The binder covered a largely helical surface of the ATP synthase delta subunit from an Acidobacteriota bacterium. A helix near the start of the target chain and another further along formed most of this surface, presenting hydrophobic side chains bordered by amides and charged groups.

Target sequence: MSVATIANRYARALADVIVTKGETKEVAAELTQFVTLMDGHAQLRDVFASPVIAVERKRGVLKELLARLSLRQTSQNFLQLLLENHRLHQLDAMNQALSRELDVRSNVVEAEVTTARVIDDQEQKLLLDQLKQATGKDVRLQFKVDDAIIGGVVTRIGSKIYDGSIKNQLAQMKQRLMQN

Starting binder sequence: EKLKYFLKILYRQADEILINGGNAEDIYNYFKMAIRIFLDELEDDDEDEEEVEEAKKILKLILKIVKELLLLQ

Modelled complex:
């Protein structure tokens, strides 16, 4: 079973709790804080990943870290759950899966928008409204400028590409008129 | 046997939650996550279906009891 499949399992279990409690932003931030702690201290990650270190010693290490951090109980519970299942070293994968799961539950999608030129706030609002209407979801935008495109906007959501260039829009309109 | 060890983990963590100032809701939320993960992994391991169903009954009863204790608060 892949790390990604396992991470989805844990992320869904955590999401059920934190959405119900209304702690989604706070717990996500606290888990990111712990990931950053482990990234800054390779020895910690090695301890939690090691199969030869007794779980009792890993519990002691985690307990000391939690005593020094001001994490809410939900975050502490999840970190201890990962420890007991020998997966604390995979927390970054769990956190990434959690972000995706929370986006699904909140009906939010991330879109990368490529334009031929920098667009202003009013144009950004119009594009946001069009994308929200087209996807039926709230959209989080990231902008990129690429002067190689010929007018218009190219938008990527997940693996799907929405090419809003003038040439592509004319082709799409022609297809709809011919089908009617 | 896997279930007996898992129950020891659940009760240890419940005690730790209370020591840290947590409450019955915190215990319930931990049990809910831990039991879900344990049962999912038990089914993946192709264990005897009778043993899996017995574990489900016991663990779901434990979760129900903890939830009822939460509601009494």
């Amino acid at each position: 079973m892949s790390v990604a499949t396992i991470a989805n399992r844990y992320a869904r279990a955590l999401a059920d709790v934190i959405v119900t409690k209304g702690e989604t932003k706070e717990v996500a931030a606290e888990l990111t804080q712990f990931v950053t702690l482990m990234d800054g201290h390779a020895q910690l990650r090695d301890v939690f990943a090691s199969p030869v270190i007794a779980v009792e010693r890993k519990r002691g290490v985690l307990k000391e870290l939690l005593a020094r951090l001001s994490l809410r109980q939900t975050s502490q519970n999840f970190l201890q759950l990962l420890l007991e299942n020998h997966r604390l070293h995979q927390l970054d994968a769990m956190n990434q899966a959690l972000s995706r799961e929370l986006d699904v539950r909140s009906n939010v999608v991330e879109a990368e928008v490529t334009t031929a030129r920098v667009i202003d706030d009013q144009e950004q609002k119009l594009l946001l409204d069009q994308l929200k209407q087209a996807t039926g979801k709230d959209v989080r935008l990231q902008f990129k400028v690429d002067d190689a495109i010929i007018g218009g906007v190219v938008t990527r959501i997940g693996s799907k590409i929405y090419d809003g260039s003038i040439k592509n829009q004319l082709a799409q309109m022609k297809q709809r008129l011919m089908q009617n | 046997e896997k279930l007996k060890y898992f129950l020891k983990i659940l009760y240890r963590q419940a005690d730790e939650i209370l020591i840290n100032g947590g409450n019955a809701e915190d215990i319930y939320n931990y049990f809910k996550m831990a039991i879900r993960i344990f049962l999912d992994e038990l089914e993946d391991d192709d264990e005897d279906e009778e043993e899996v169903e017995e574990a489900k009954k016991i663990l779901k009863l434990i979760l129900k009891i903890v939830k009822e204790l939460l509601l009494l608060q």

The binder had 73 residues and met the target with its first two helices. From helix 2, M33 lay against the target's A13, L14 and V17, and Y30 against its N77 and L81. Binder D26, R36 and D40 formed salt bridges with target K21, D16 and R9, respectively, while helix 1 ran past the target's R59, Q73, Q80 and E84. All structures and binding outcomes described here were predictions, with no experimental measurement behind them. Each mutant was made from the best design so far and compared with it.

## Mutant 1: I9Q and I37V

With I9Q in helix 1 and I37V in helix 2, the binder scored below the starting design. Binder I9 had rested against the target's E84, whereas glutamine formed a hydrogen bond to target R59 instead. Valine, one carbon smaller than isoleucine, still reached the target's R9 and Y10, but nearby binder D40 lost its salt bridge to R9. The new hydrogen bond may have been poor compensation for the lost packing and charge pairing, though neither mutation could be blamed individually. Both were dropped.

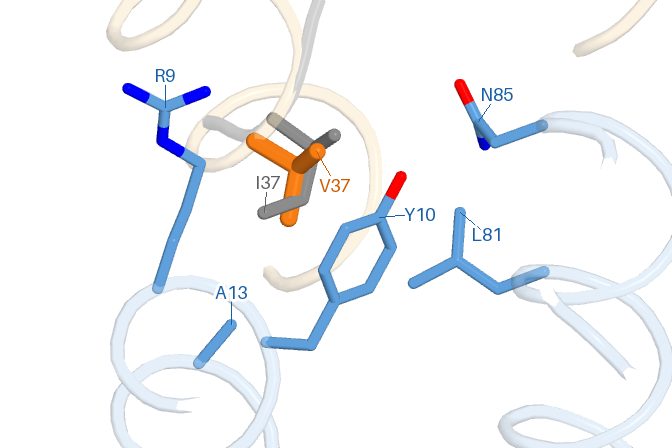
Binder I37V is shown near target R9, Y10, A13, L81 and N85, with the old side chain in gray, the new one in orange and target residues in blue. Throughout, dashed lines are the polar contacts of just the one model drawn; the text goes by what most predictions agree on, which may be fewer bonds.

## Mutant 2: I19A and D40E

Computed binding went up when I19A in helix 1 was combined with D40E in helix 2. Neither isoleucine nor alanine at position 19 made steady contact with the target. Glutamate at 40 preserved aspartate's packing and salt bridge with target R9, offering the same charge on a longer arm. Elsewhere, binder N20 gained a hydrogen bond to target Q73, and binder M33 reached target N77. The benefit may have come from this adjusted fit, but its source within the pair was unresolved. Both mutations were carried forward.

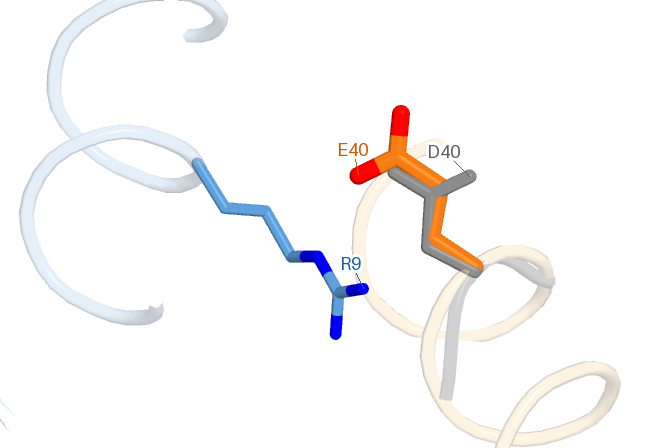
Binder D40E is shown with target R9.

## Mutant 3: I17H and Y30W

The mutant carrying I17H in helix 1 and Y30W in helix 2 scored far below the best design so far. Binder I17 had touched the target's Q73, and Y30 had lain against its N77 and L81. After the changes, the binder could not be placed reliably on the target, so no new contacts could be assigned. A polar imidazole at 17 or a bulkier indole at 30 might have disturbed the fit. The pair was discarded.

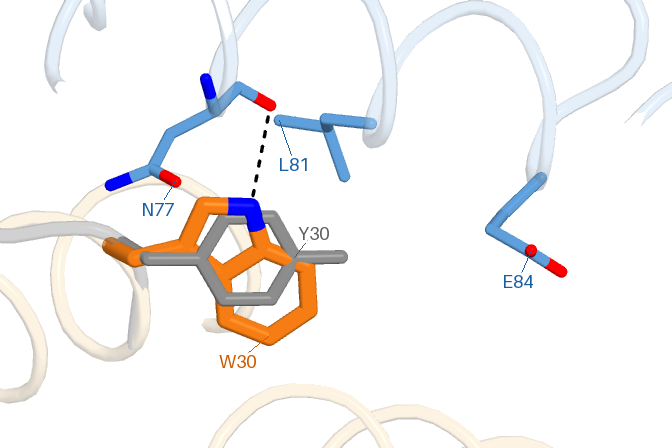
Binder Y30W is shown with target N77, L81 and E84.

## Mutant 4: M33L

On its own, M33L in helix 2 was predicted to impair binding. Methionine had extended between the target's helices, touching A13, L14 and V17 on one and N77 and F78 on the other. Leucine kept A13 and F78 and picked up L81, but gave up the rest. Binder R36 also lost its packing against target R12, while binder D44 gained contact with target M1. Since both side chains are hydrophobic, shape was the likely difference: the long, flexible methionine seemed to fill this space better than branched leucine. Methionine stayed.

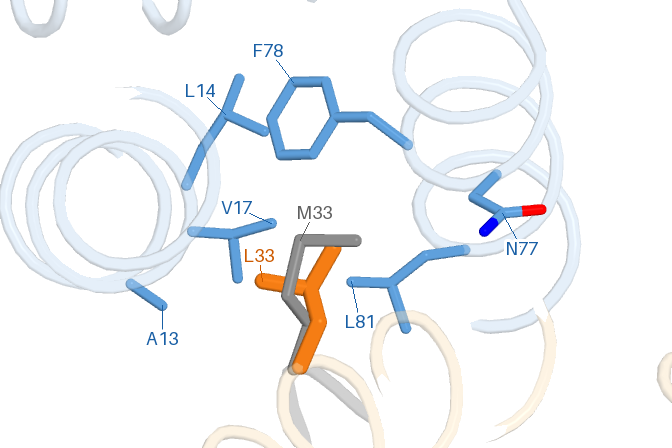
Binder M33L is shown among target A13, L14, V17, N77, F78 and L81.

## Mutant 5: I17N

The mutation I17N in helix 1 left computed binding about the same. Asparagine maintained the contact with target Q73 and added a hydrogen bond to target N77. Binder Q13 also bonded to N77, while binder M33 lost touch with it. Polar groups give up bonds to water when they meet at an interface, which may explain why the additions brought no net gain. Position 17 evidently did not need to be hydrophobic, but isoleucine was retained.

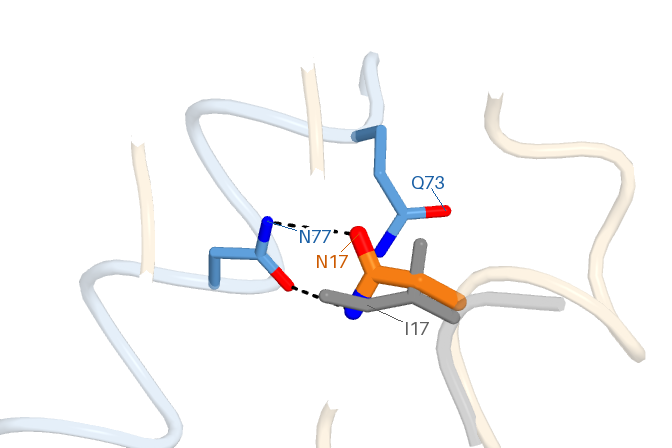
Binder I17N is shown beside target Q73 and N77.

## Mutant 6: N29Y

A binder with N29Y in helix 2 scored about level with the best design so far. Asparagine had touched the target's V17, and tyrosine reached both V17 and K21. Binder D44 also made contact with target M1. An aromatic ring can lie along the hydrocarbon part of a lysine, but here the extra coverage seemed to be worth little. The mutation was not kept.

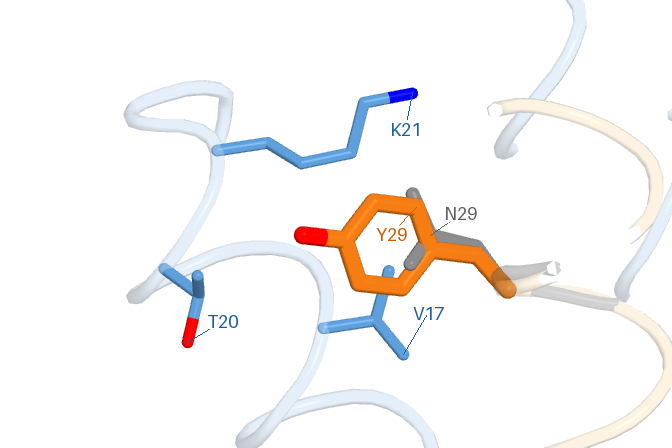
Binder N29Y is shown with target V17, T20 and K21.

## Mutant 7: Q13R and E41D

Together, Q13R in helix 1 and E41D in helix 2 made the modelled interaction stronger. Arginine preserved glutamine's packing against target Q80 and added a hydrogen bond to target N77. At position 41, glutamate's hydrogen bond to target Y10 gave way to a salt bridge between aspartate and target R9. Binder D44 gained contact with target M1, and binder I17 lost it with target Q73. Arginine's reach and the additional charge pairing at R9 were both plausible contributors, and their shares could not be separated. Both mutations were adopted.

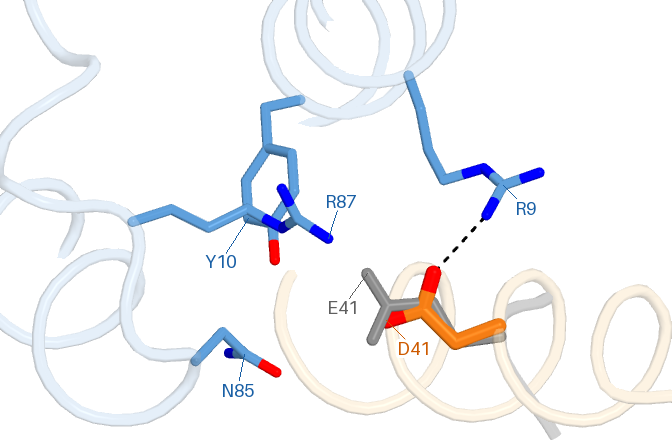
Binder E41D is shown near target R9, Y10, N85 and R87.

## Mutant 8: N20Y and M33L

Pairing N20Y, at the end of helix 1, with M33L sent computed binding sharply down. Binder N20 had hydrogen-bonded to the target's Q73 and Q76, whereas tyrosine rested against target K63. Leucine at 33 held on to target A13, L14 and V17 but lacked methionine's contacts with F78 and L81. The salt bridge from binder D26 to target K21 disappeared, as did the contact between binder I17 and target N77. Leucine had already been unfavorable alone, and the larger decline suggested an added cost from replacing N20, although the background design had also changed. Neither mutation was kept.

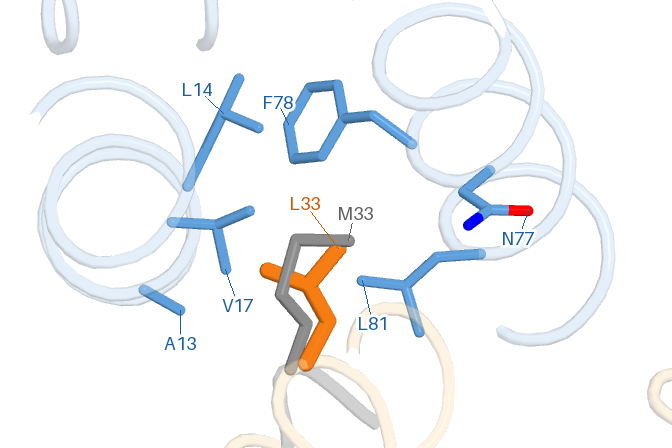
Binder M33L is shown with target A13, L14, V17, N77, F78 and L81.

## Mutant 9: N20P and K32L

The combination of N20P and K32L, the latter in helix 2, was inferior by the score. Proline had no lasting target contact in place of asparagine's hydrogen bonds to Q73 and Q76. Position 32 only grazed the target's V17, whether it held lysine or leucine. Binder I17 and M33 also lost contact with target N77 and L81, respectively. Proline lacks a side-chain amide and constrains the backbone, making it the likelier cause, though it was not tested alone. The pair was set aside.

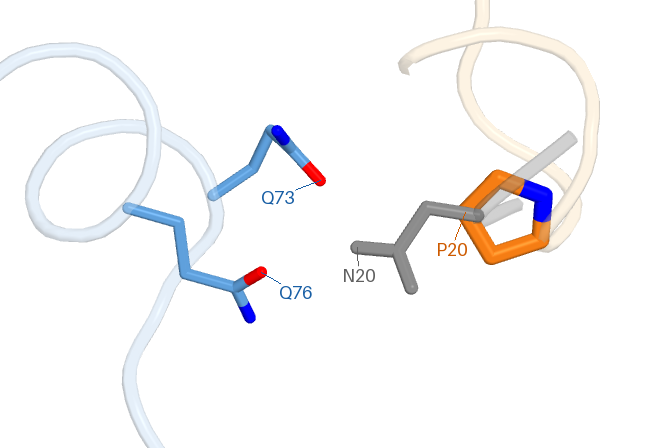
Binder N20P is shown beside target Q73 and Q76.

## Mutant 10: N23T

Computed binding was essentially unchanged by N23T, in the loop between helices 1 and 2. Neither residue engaged the target consistently, so an exchange of small polar side chains probably had little to alter. Asparagine remained.

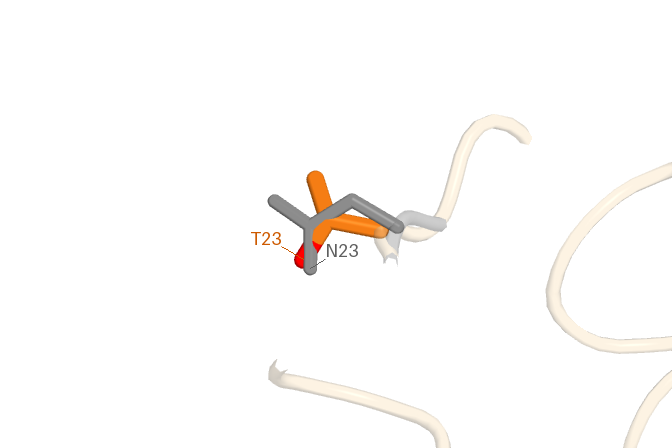
Binder N23T is shown, with no target residue near enough to be drawn.

## Mutant 11: N20D and A34V

Introducing N20D along with A34V in helix 2 was predicted to impair binding severely. Binder N20 had bonded to target Q73 and Q76, and A34 had just brushed target L81, but the mutant yielded no dependable bound arrangement. Aspartate resembles asparagine in shape but carries a charge and cannot donate side-chain hydrogen bonds. Valine is bulkier than alanine and less suited to a helix. Either could have been responsible, and both were dropped.

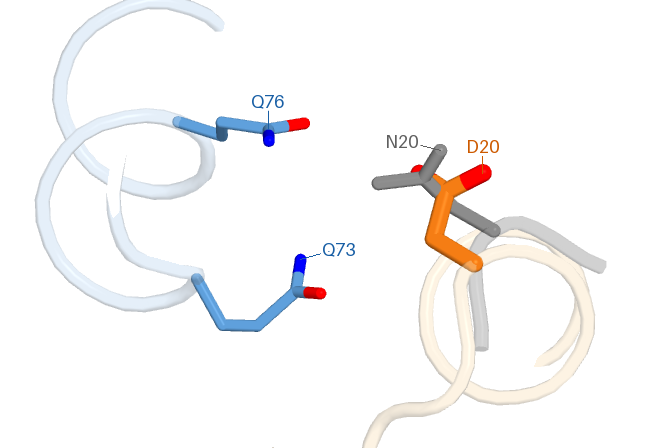
Binder N20D is shown with target Q73 and Q76.

## Mutant 12: M33E and R36W

The modelled interaction became much weaker with M33E and R36W, both in helix 2. Methionine had occupied the hydrophobic patch formed by target A13, L14, V17, F78 and L81. Binder R36 had lain against target R12 and A13 and paired its charge with target D16. The mutant's position on the target was too uncertain to interpret. Burying a carboxylate in that patch would probably be costly, and tryptophan could not reproduce the salt bridge. Neither mutation was retained.

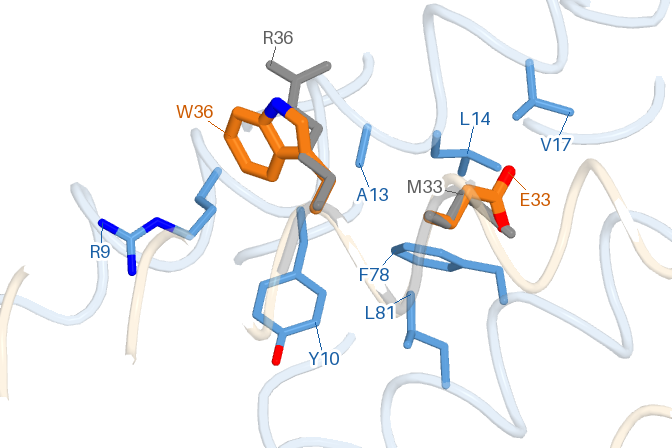
Binder M33E and R36W are shown with the mutant laid onto the earlier design's pose, near target R9, Y10, A13, L14, V17, F78 and L81.

## Mutant 13: L61R

With L61R in helix 3, the binder was superior by the score. Neither leucine nor arginine had a steady contact with the target, so the interface did not explain the result. An effect on the binder's own fold or overall charge was conceivable. The mutation was carried forward.

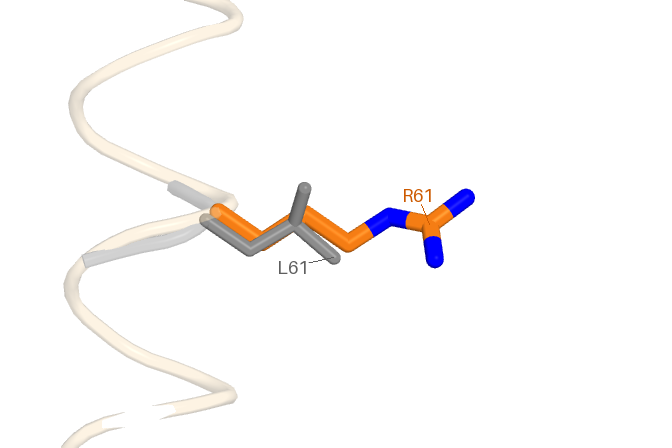
Binder L61R is shown, with no target residue close enough to appear.

## Mutant 14: R12Q

Computed binding went down with R12Q in the binder's helix 1. The arginine had packed against target R59, despite their like charges, and formed a salt bridge with target E84. Glutamine lost that bridge and made only glancing contact with R59, while binder M33 lost touch with target L81. The charge pairing and packing apparently outweighed any repulsion between the arginines. Binder R12 was preserved.

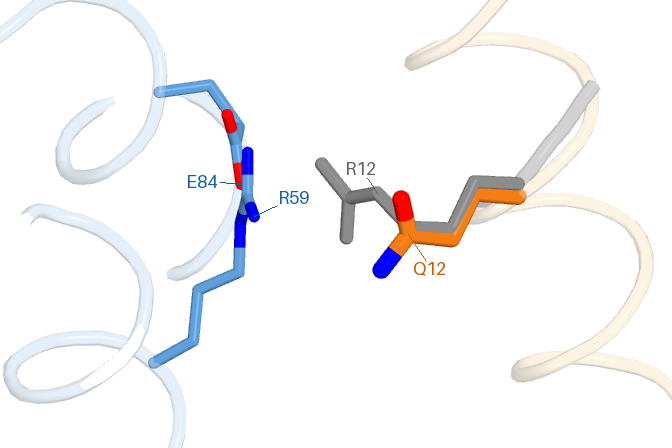
Binder R12Q is shown with target R59 and E84.

## Mutant 15: Y30Q and E40H

The helix 2 mutations Y30Q and E40H produced a binder that scored far below the best design so far. Glutamine at 30 still touched target N77 but lost tyrosine's contact with L81. Histidine at 40 lay against target R9 without forming a salt bridge. Binder I17 regained target Q73, but binder M33 lost target N77, F78 and L81. The aromatic ring may have supported the neighboring methionine's packing, although the simultaneous loss of charge at 40 prevented a firm attribution. Both mutations were rejected.

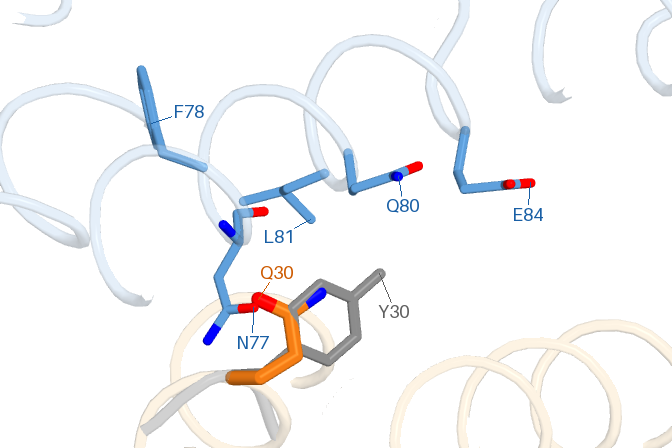
Binder Y30Q is shown near target N77, F78, Q80, L81 and E84.

## What the target favored

The best design overall was mutant 13, which carried Q13R, I19A, D40E, E41D and L61R. It scored far above the starting design, and its interface was predicted with confidence.

Final binder sequence: EKLKYFLKILYRRADEILANGGNAEDIYNYFKMAIRIFLEDLEDDDEDEEEVEEAKKILKRILKIVKELLLLQ

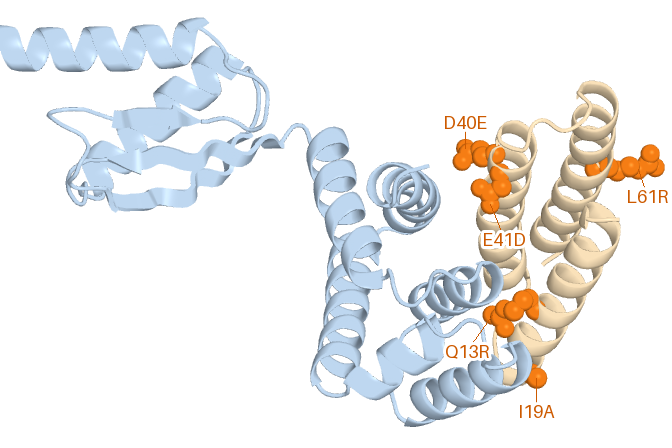
The final complex is shown with the target in pale blue, the binder in pale orange and the side chains that differ from the start as orange spheres.

The predictions favored a long, flexible hydrophobic side chain at binder position 33, where methionine spanned target A13, L14, V17, N77, F78 and L81. Beside it, the best design kept tyrosine at 30 against target N77 and L81, and isoleucine at 37 against target R9 and Y10.

Around this center, the predictions favored complementary polar groups. Acidic residues at binder positions 40, 41 and 44 surrounded target R9, while binder R12, D26 and R36 paired with target E84, K21 and D16, respectively. Binder R13 hydrogen-bonded to target N77, and the neutral amide of binder N20 to target Q73 and Q76.

The clearest changes to avoid were leucine at binder position 33 and glutamine at 12, each predicted to weaken binding on its own. Replacing binder N20, Y30 or R36, putting a charge at 33 or removing the one at 40 also accompanied lower computed binding, though only in paired mutations. Positions 17, 23 and 29 each tolerated a substitution, but added contacts at 17 and 29 brought no predicted gain.